Interviewer: The target is nucleoid-associated protein DHF18_02520, from Bacillota: MKARIPGAQQGGSANMMKKIQEMQEEMARVQQEVEETAFSASAGGGAVEVTVNGRHEAVSIKMAPEIIDPEEPEMLEDLIIAAFNESVRKANDAMEQGMERAKGGLSIPGLF

The starting binder is a nanobody, numbered sequentially: EVQLVESGGGLVQAGGSLRLSCVASGIISRRNLLAWYRQPPGNERDWVATIFKDKTLYADSVKGRFTVSRDNAKNTLYLQMNSLEPEDTATYYCWDYKRQIWGQGTLVTVSS

Co-folded model of the target and the binder:
Amino acid sequence: MKARIPGAQQGGSANMMKKIQEMQEEMARVQQEVEETAFSASAGGGAVEVTVNGRHEAVSIKMAPEIIDPEEPEMLEDLIIAAFNESVRKANDAMEQGMERAKGGLSIPGLF
Amino acid sequence: EVQLVESGGGLVQAGGSLRLSCVASGIISRRNLLAWYRQPPGNERDWVATIFKDKTLYADSVKGRFTVSRDNAKNTLYLQMNSLEPEDTATYYCWDYKRQIWGQGTLVTVSS
């Protein structure tokens, strides 16, 4: 038995399907937009910067020459990991915020 | 567990100087990447300076005015701040990258 939405009368099922389709199209558009966006973060201040896209693919890694030390490779490795993880967190936040906006306040049981 | 405690903040007039200290309860060595960050009121933390072995890095906004240094015998990181500007008003934090810890911060207020 379907829950009745207040104000939905004749054609309510068809009207809901149109709204669902529009939301799905908007969410797909937002997803593609975020996937193509660059997100950057730094670790150790200016020592390392990593850039990813919204698909979480690494786009670039920039390192200050001052932090490149063959005697301490673990430090550089840790800085790269930290900057990468933070840039991914930014990409995830952007996706979440974009998806919330794309839903436009519409709550659809079972779709999410 | 290592703790970091910042001190030396206060109220200073534009053009003045302050020296911040960050005392660690554990050993700080040349192999630790240590940094200063600052958080202006109502803003996110911004990187200020980094020290690793004999190398230092500075944000463009503070280069030539601020000097980071450390005294490993005292387990202390320093930030000498000269030619202070109102834009330098912030809570200043030290960061030990290896241990992933922040200090509690010390407030610097630069009045015009």
């Amino acid at each position: 038995m379907k829950a009745r939405i207040p104000g939905a009368q004749q054609g309510g099922s068809a009207n809901m399907m149109k709204k669902i389709q529009e939301m799905q199209e908007e969410m797909a558009r937002v997803q593609q937009e975020v996937e193509e966006t660059a997100f950057s973060a730094s670790a150790g201040g200016g020592a390392v910067e990593v850039t990813v896209n919204g698909r979480h693919e690494a786009v670039s890694i920039k390192m200050a020459p001052e932090i490149i030390d063959p005697e301490e490779p673990e430090m550089l490795e840790d800085l790269i990991i930290a900057a990468f993880n933070e840039s991914v967190r930014k990409a995830n936040d952007a996706m979440e915020q974009g998806m919330e906006r794309a839903k436009g306040g519409l709550s659809i049981p079972g779709l999410f | 567990e290592v703790q970091l405690v910042e001190s030396g903040g206060g109220l200073v007039q534009a053009g003045g100087s302050l020296r911040l200290s960050c005392v660690a309860s554990g050993i700080i060595s040349r192999r630790n990447l240590l940094a200063w960050y600052r958080q202006p009121p109502g803003n996110e933390r911004d990187w200020v300076a980094t020290i690793f072995k004999d190398k230092t890095l500075y944000a463009d906004s503070v280069k030539g005015r601020f000097t980071v240094s450390r005294d490993n015998a005292k387990n202390t990181l320093y930030l000498q701040m000269n030619s202070l500007e109102p834009e330098d008003t912030a809570t200043y934090y030290c960061w030990d990258y290896k241990r992933q810890i922040w200090g509690q911060g010390t407030l610097v207020t630069v009045s015009s």

Designer: Every structure and binding outcome here is computed, not measured.

Interviewer: The first swap is T50I, in CDR2, where Thr50 hydrogen-bonds to the backbone of the target's Gly44. Is predicted binding worse or better?

Designer: Far worse, and the binder has no reliable placement. Isoleucine lacks the hydroxyl that probably makes that bond. The starting design remains the incumbent, our best so far.

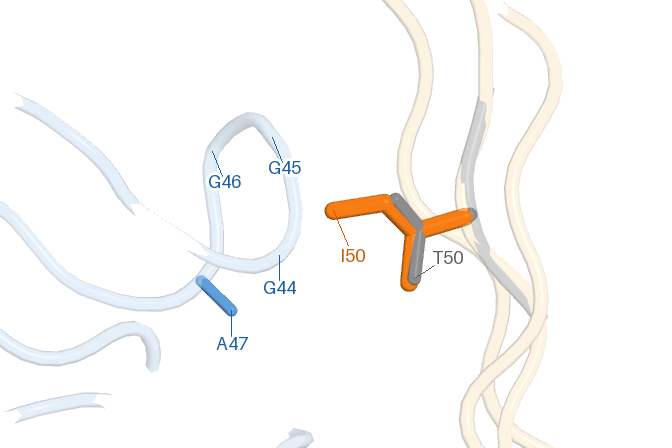
T50I overlaid on the earlier pose near target Gly44 to Ala47, with the old side chain gray, the new one orange and target residues blue. In every panel, a dashed line is a polar contact in that particular model; the text counts only contacts that most of the models share.

Interviewer: In CDR3, Tyr97 lies against the target's Met75, Asp78, Leu79 and Ala82 and hydrogen-bonds to Asp78's backbone. Say we engineer Y97I. Predicted gain, loss or no change?

Designer: A large loss, with no dependable pose. Isoleucine probably cannot cover this helical surface as a ring does.

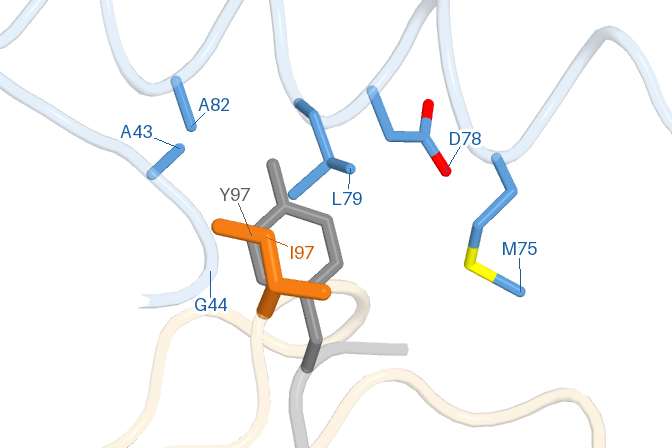
Y97I beside target Met75, Asp78, Leu79 and Ala82.

Interviewer: Leu57, in CDR2, touches the target's Ala47, Ala64 and Glu66. Does L57I reduce predicted affinity?

Designer: No, it raises it, and joins the incumbent. Ile57 has the same partners, so the contacts don't explain the gain. Perhaps its branching fits these loops better.

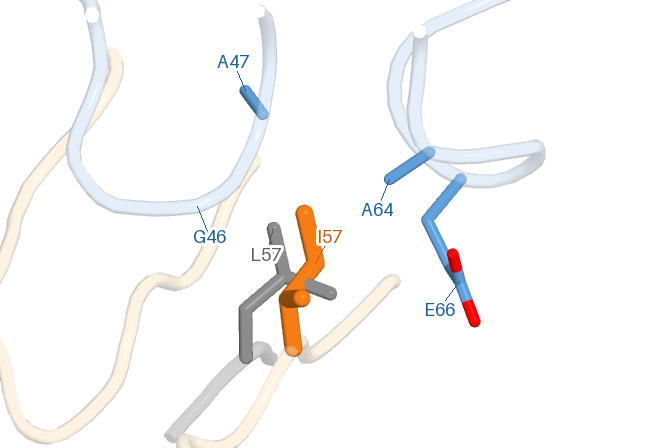
L57I beside target Ala47, Ala64 and Glu66.

Interviewer: Lys55, also in CDR2, rests on the target's Glu66. Rate K55R for predicted binding.

Designer: Neutral, most likely, so Lys55 stays. Arginine adds a hydrogen bond to Glu66's backbone and a salt bridge to target Asp69, but competition from water may cancel their benefit.

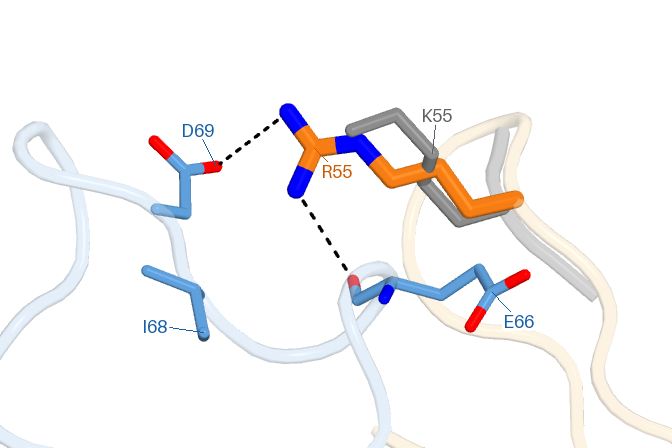
K55R beside target Glu66 and Asp69.

Interviewer: Back to Ile57, against target Ala47, Ala64 and Glu66. Is predicted binding worse or better with I57E?

Designer: Much worse, leaving the pose uncertain. A negative charge probably suits neither the nonpolar alanines nor the acidic Glu66.

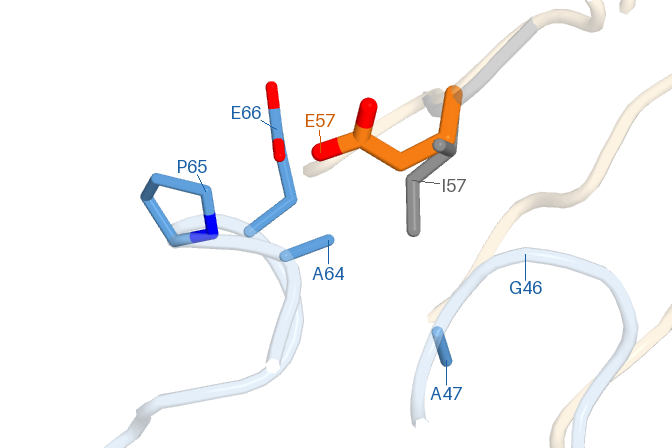
I57E overlaid on the earlier pose near target Ala47, Ala64 and Glu66.

Interviewer: Say we try T50I again, now alongside Ile57, with Thr50 still bonded to target Gly44. Predicted gain, loss or no change?

Designer: A large loss, again without a trustworthy pose. Ile57 apparently cannot make up for the missing hydroxyl.

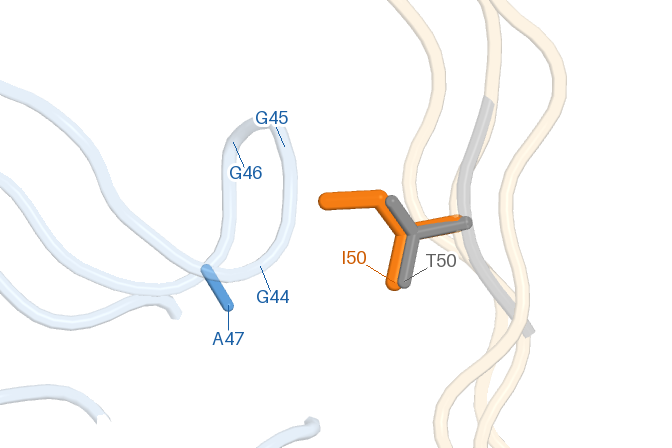
T50I overlaid on the incumbent's pose near target Gly44 to Ala47.

Interviewer: Leu33 in CDR1 contacts the target's Gly44 and Met75, while Thr56 in CDR2 just grazes Glu66. Does L33G/T56P reduce predicted affinity?

Designer: Yes, sharply, and no convincing complex emerges. Glycine removes a nonpolar side chain and proline may distort the backbone, but this step cannot separate their effects.

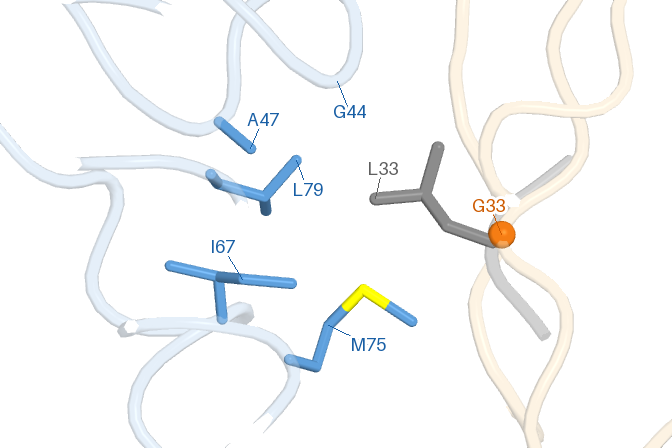
L33G overlaid on the earlier pose near target Gly44, Met75 and Leu79.

Interviewer: Rate T56Y/W95Y for predicted binding. Thr56 brushes target Glu66, and Trp95 in CDR3 has no lasting target contact.

Designer: Harmful, most likely. Tyr56 still only brushes Glu66, and Tyr95 finds no stable partner. Elsewhere, the binder's Tyr37 loses its hydrogen bond to target Gly45, and Tyr97 loses Met75. The effect looks indirect, and either swap could be responsible.

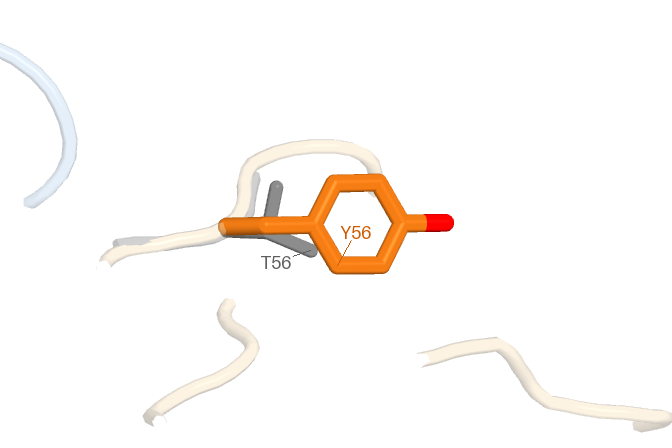
T56Y, with no target residue near enough to draw.

Interviewer: Is predicted binding worse or better with T56V alone, at that same light contact with Glu66?

Designer: Far worse. Val56 holds no steady contact, and the pose shifts. The binder's Arg31, Leu33 and Trp47 lose their packing against Glu72, Gly44 and Gly46 respectively, although Lys55 gains a bond to Glu66's backbone and Tyr97 reaches Ala82. Threonine's hydroxyl may help maintain CDR2's shape.

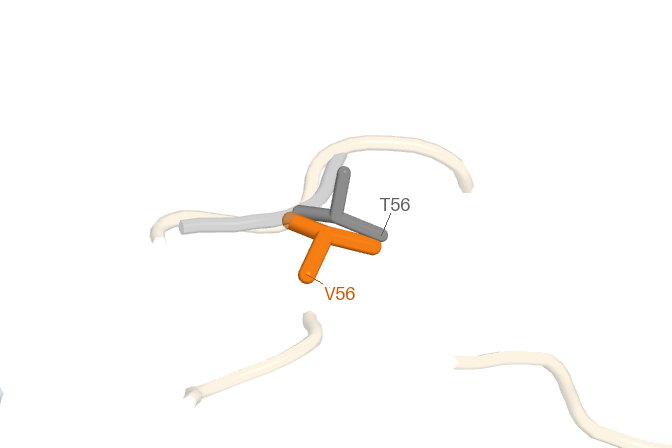
T56V with the old binder overlaid on the new pose and no target residue near enough to draw.

Interviewer: Tyr97 currently meets target Met75, Asp78 and Leu79. Say we engineer Y97P. Predicted gain, loss or no change?

Designer: A large loss, and the binder's placement is unresolved. Proline removes the aromatic surface and may also bend CDR3.

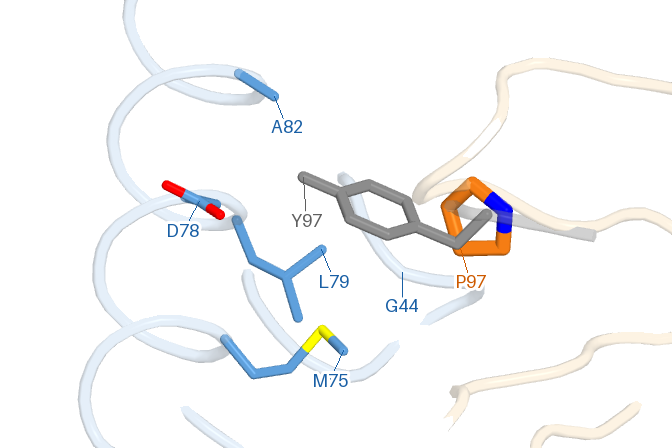
Y97P beside target Met75, Asp78, Leu79 and Ala82.

Interviewer: At that same site, against Met75, Asp78 and Leu79, does Y97F reduce predicted affinity?

Designer: No, it raises it, giving a new incumbent. Phe97 keeps those partners and adds Ala82. The binder's Lys98 gains contact with Met75, while Ile57 loses Ala64. This mostly nonpolar patch seems to want the ring without needing the hydroxyl.

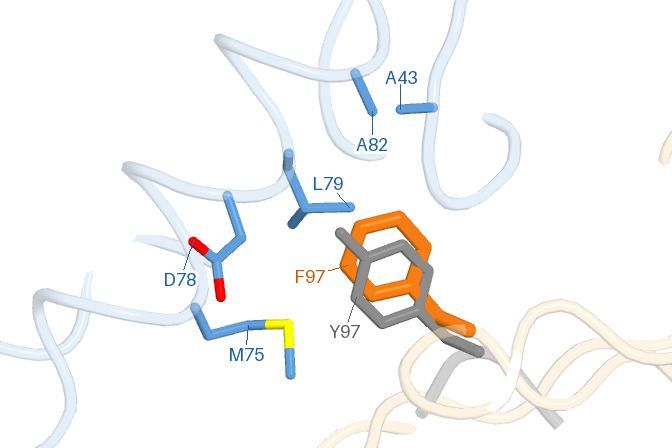
Y97F beside target Met75, Asp78, Leu79 and Ala82.

Interviewer: Arg31, in CDR1, leans on the target's Glu72 and forms a salt bridge with it. Rate R31M for predicted binding.

Designer: Very harmful, most likely, with no credible pose. Methionine is long but uncharged, which suggests that positive charge matters near this acidic loop.

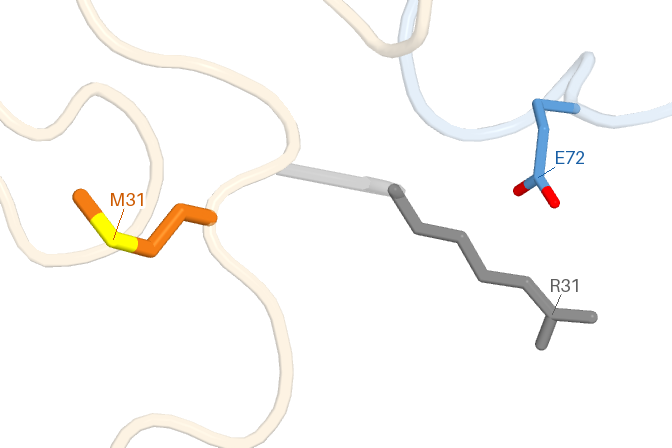
R31M overlaid on the earlier pose near target Glu72.

Interviewer: Phe52, in CDR2, covers the target's Ile67, Glu72 and Met75. Is predicted binding worse or better with F52L?

Designer: Neither; it is about the same, so Phe52 stays. Leucine keeps Ile67 and Met75 but loses Glu72, while the binder's Ile57 picks up Gly46 and Ala64. Keeping the nonpolar contacts may be enough to break even.

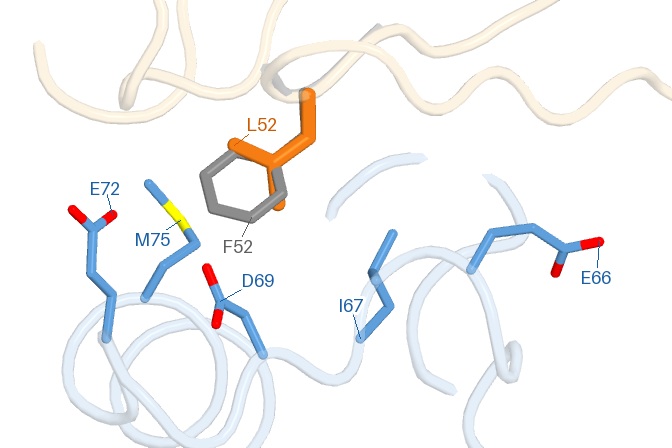
F52L beside target Ile67, Glu72 and Met75.

Interviewer: Leu33 now sits against target Gly44, Met75 and Leu79. Say we engineer L33S. Predicted gain, loss or no change?

Designer: A large loss, with no settled pose. Small, polar serine probably leaves a gap beside Met75 and Leu79.

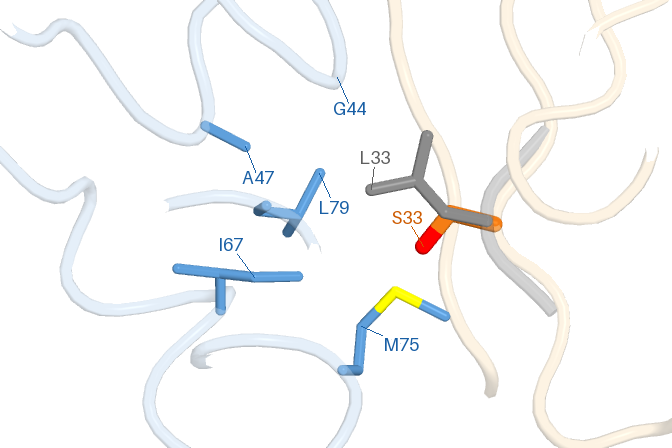
L33S overlaid on the earlier pose near target Gly44, Met75 and Leu79.

Interviewer: Arg31 pairs with target Glu72, and Phe52 contacts Ile67, Glu72 and Met75. Does R31K/F52W reduce predicted affinity?

Designer: No, it raises it, and both swaps enter the incumbent. Trp52 keeps phenylalanine's partners and adds Asp69. Lys31 only skims Glu72 and Met75, while the binder's Lys53 gains a salt bridge to Glu72. The broader ring and retained charge may both help, but neither swap can be credited alone.

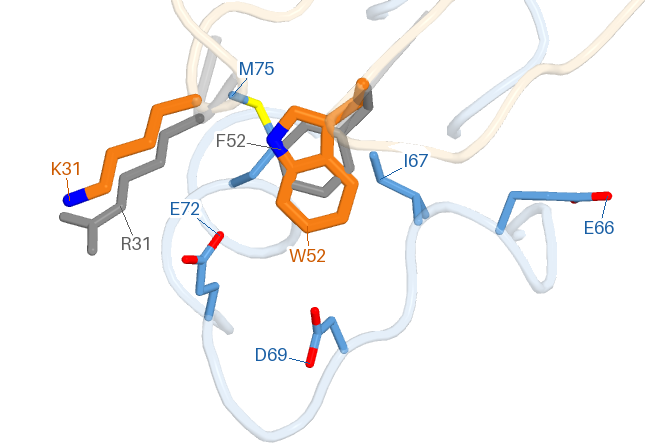
R31K/F52W beside target Ile67, Asp69, Glu72 and Met75.

Interviewer: Rate T50L for predicted binding, with Thr50 still hydrogen-bonded to target Gly44.

Designer: Harmful, most likely, so Thr50 stays. Leu50 gives up that bond and touches Ala47, which the binder's Ile57 no longer contacts. Like isoleucine, leucine probably adds bulk where a small polar group fits.

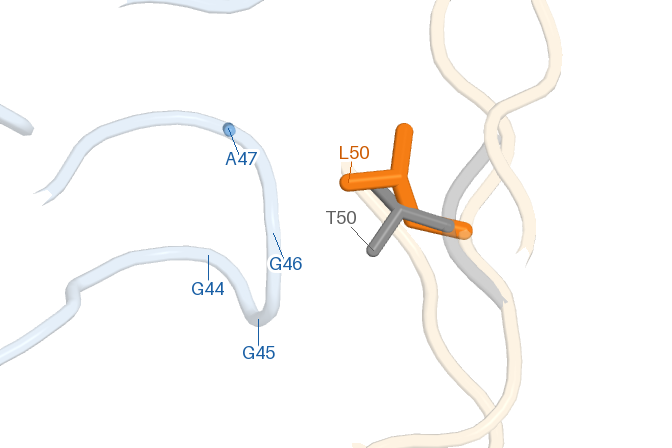
T50L beside target Gly44 to Ala47.

Interviewer: Which design comes out best overall?

Designer: The one carrying R31K/F52W/L57I/Y97F, with a confidently modelled interface and far better predicted binding than the start: EVQLVESGGGLVQAGGSLRLSCVASGIISRKNLLAWYRQPPGNERDWVATIWKDKTIYADSVKGRFTVSRDNAKNTLYLQMNSLEPEDTATYYCWDFKRQIWGQGTLVTVSS

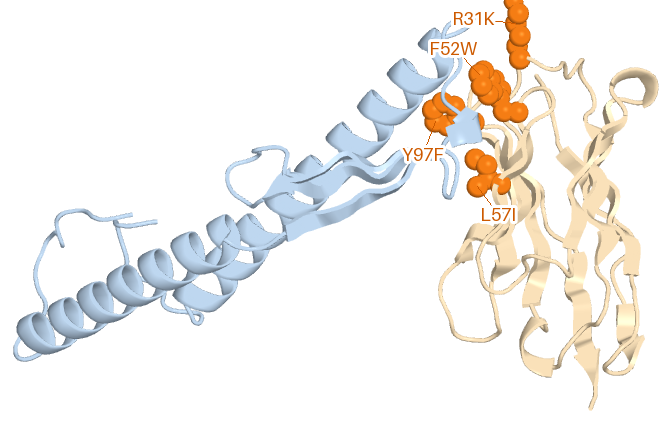
The whole final complex, with the target pale blue, the binder pale orange and side chains that differ from the start as orange spheres.

Interviewer: What does this target want from a binder?

Designer: The predictions favor nonpolar cover for its helical patch around Met75 and Leu79, supplied by the binder's Leu33 and an aromatic ring at 97, preferably phenylalanine. Binder position 52 suits a sizeable hydrophobic residue against Ile67 and Met75, and 57 favors isoleucine beside Ala47 and Ala64.

At the target's glycine-rich loop, they favor Thr50 bonding to Gly44, with framework Tyr37 bonding to Gly45 and Trp47 lying alongside. Its acidic Glu66, Asp69 and Glu72 are met by positive charges at binder positions 31, 53 and 55, though an extra salt bridge need not help.

The predictions argue against bulky nonpolar residues at 50, a small polar one at 33, an acid at 57, and losing the ring at 97 or the charge at 31. They also favor keeping Thr56, however little it touches the target.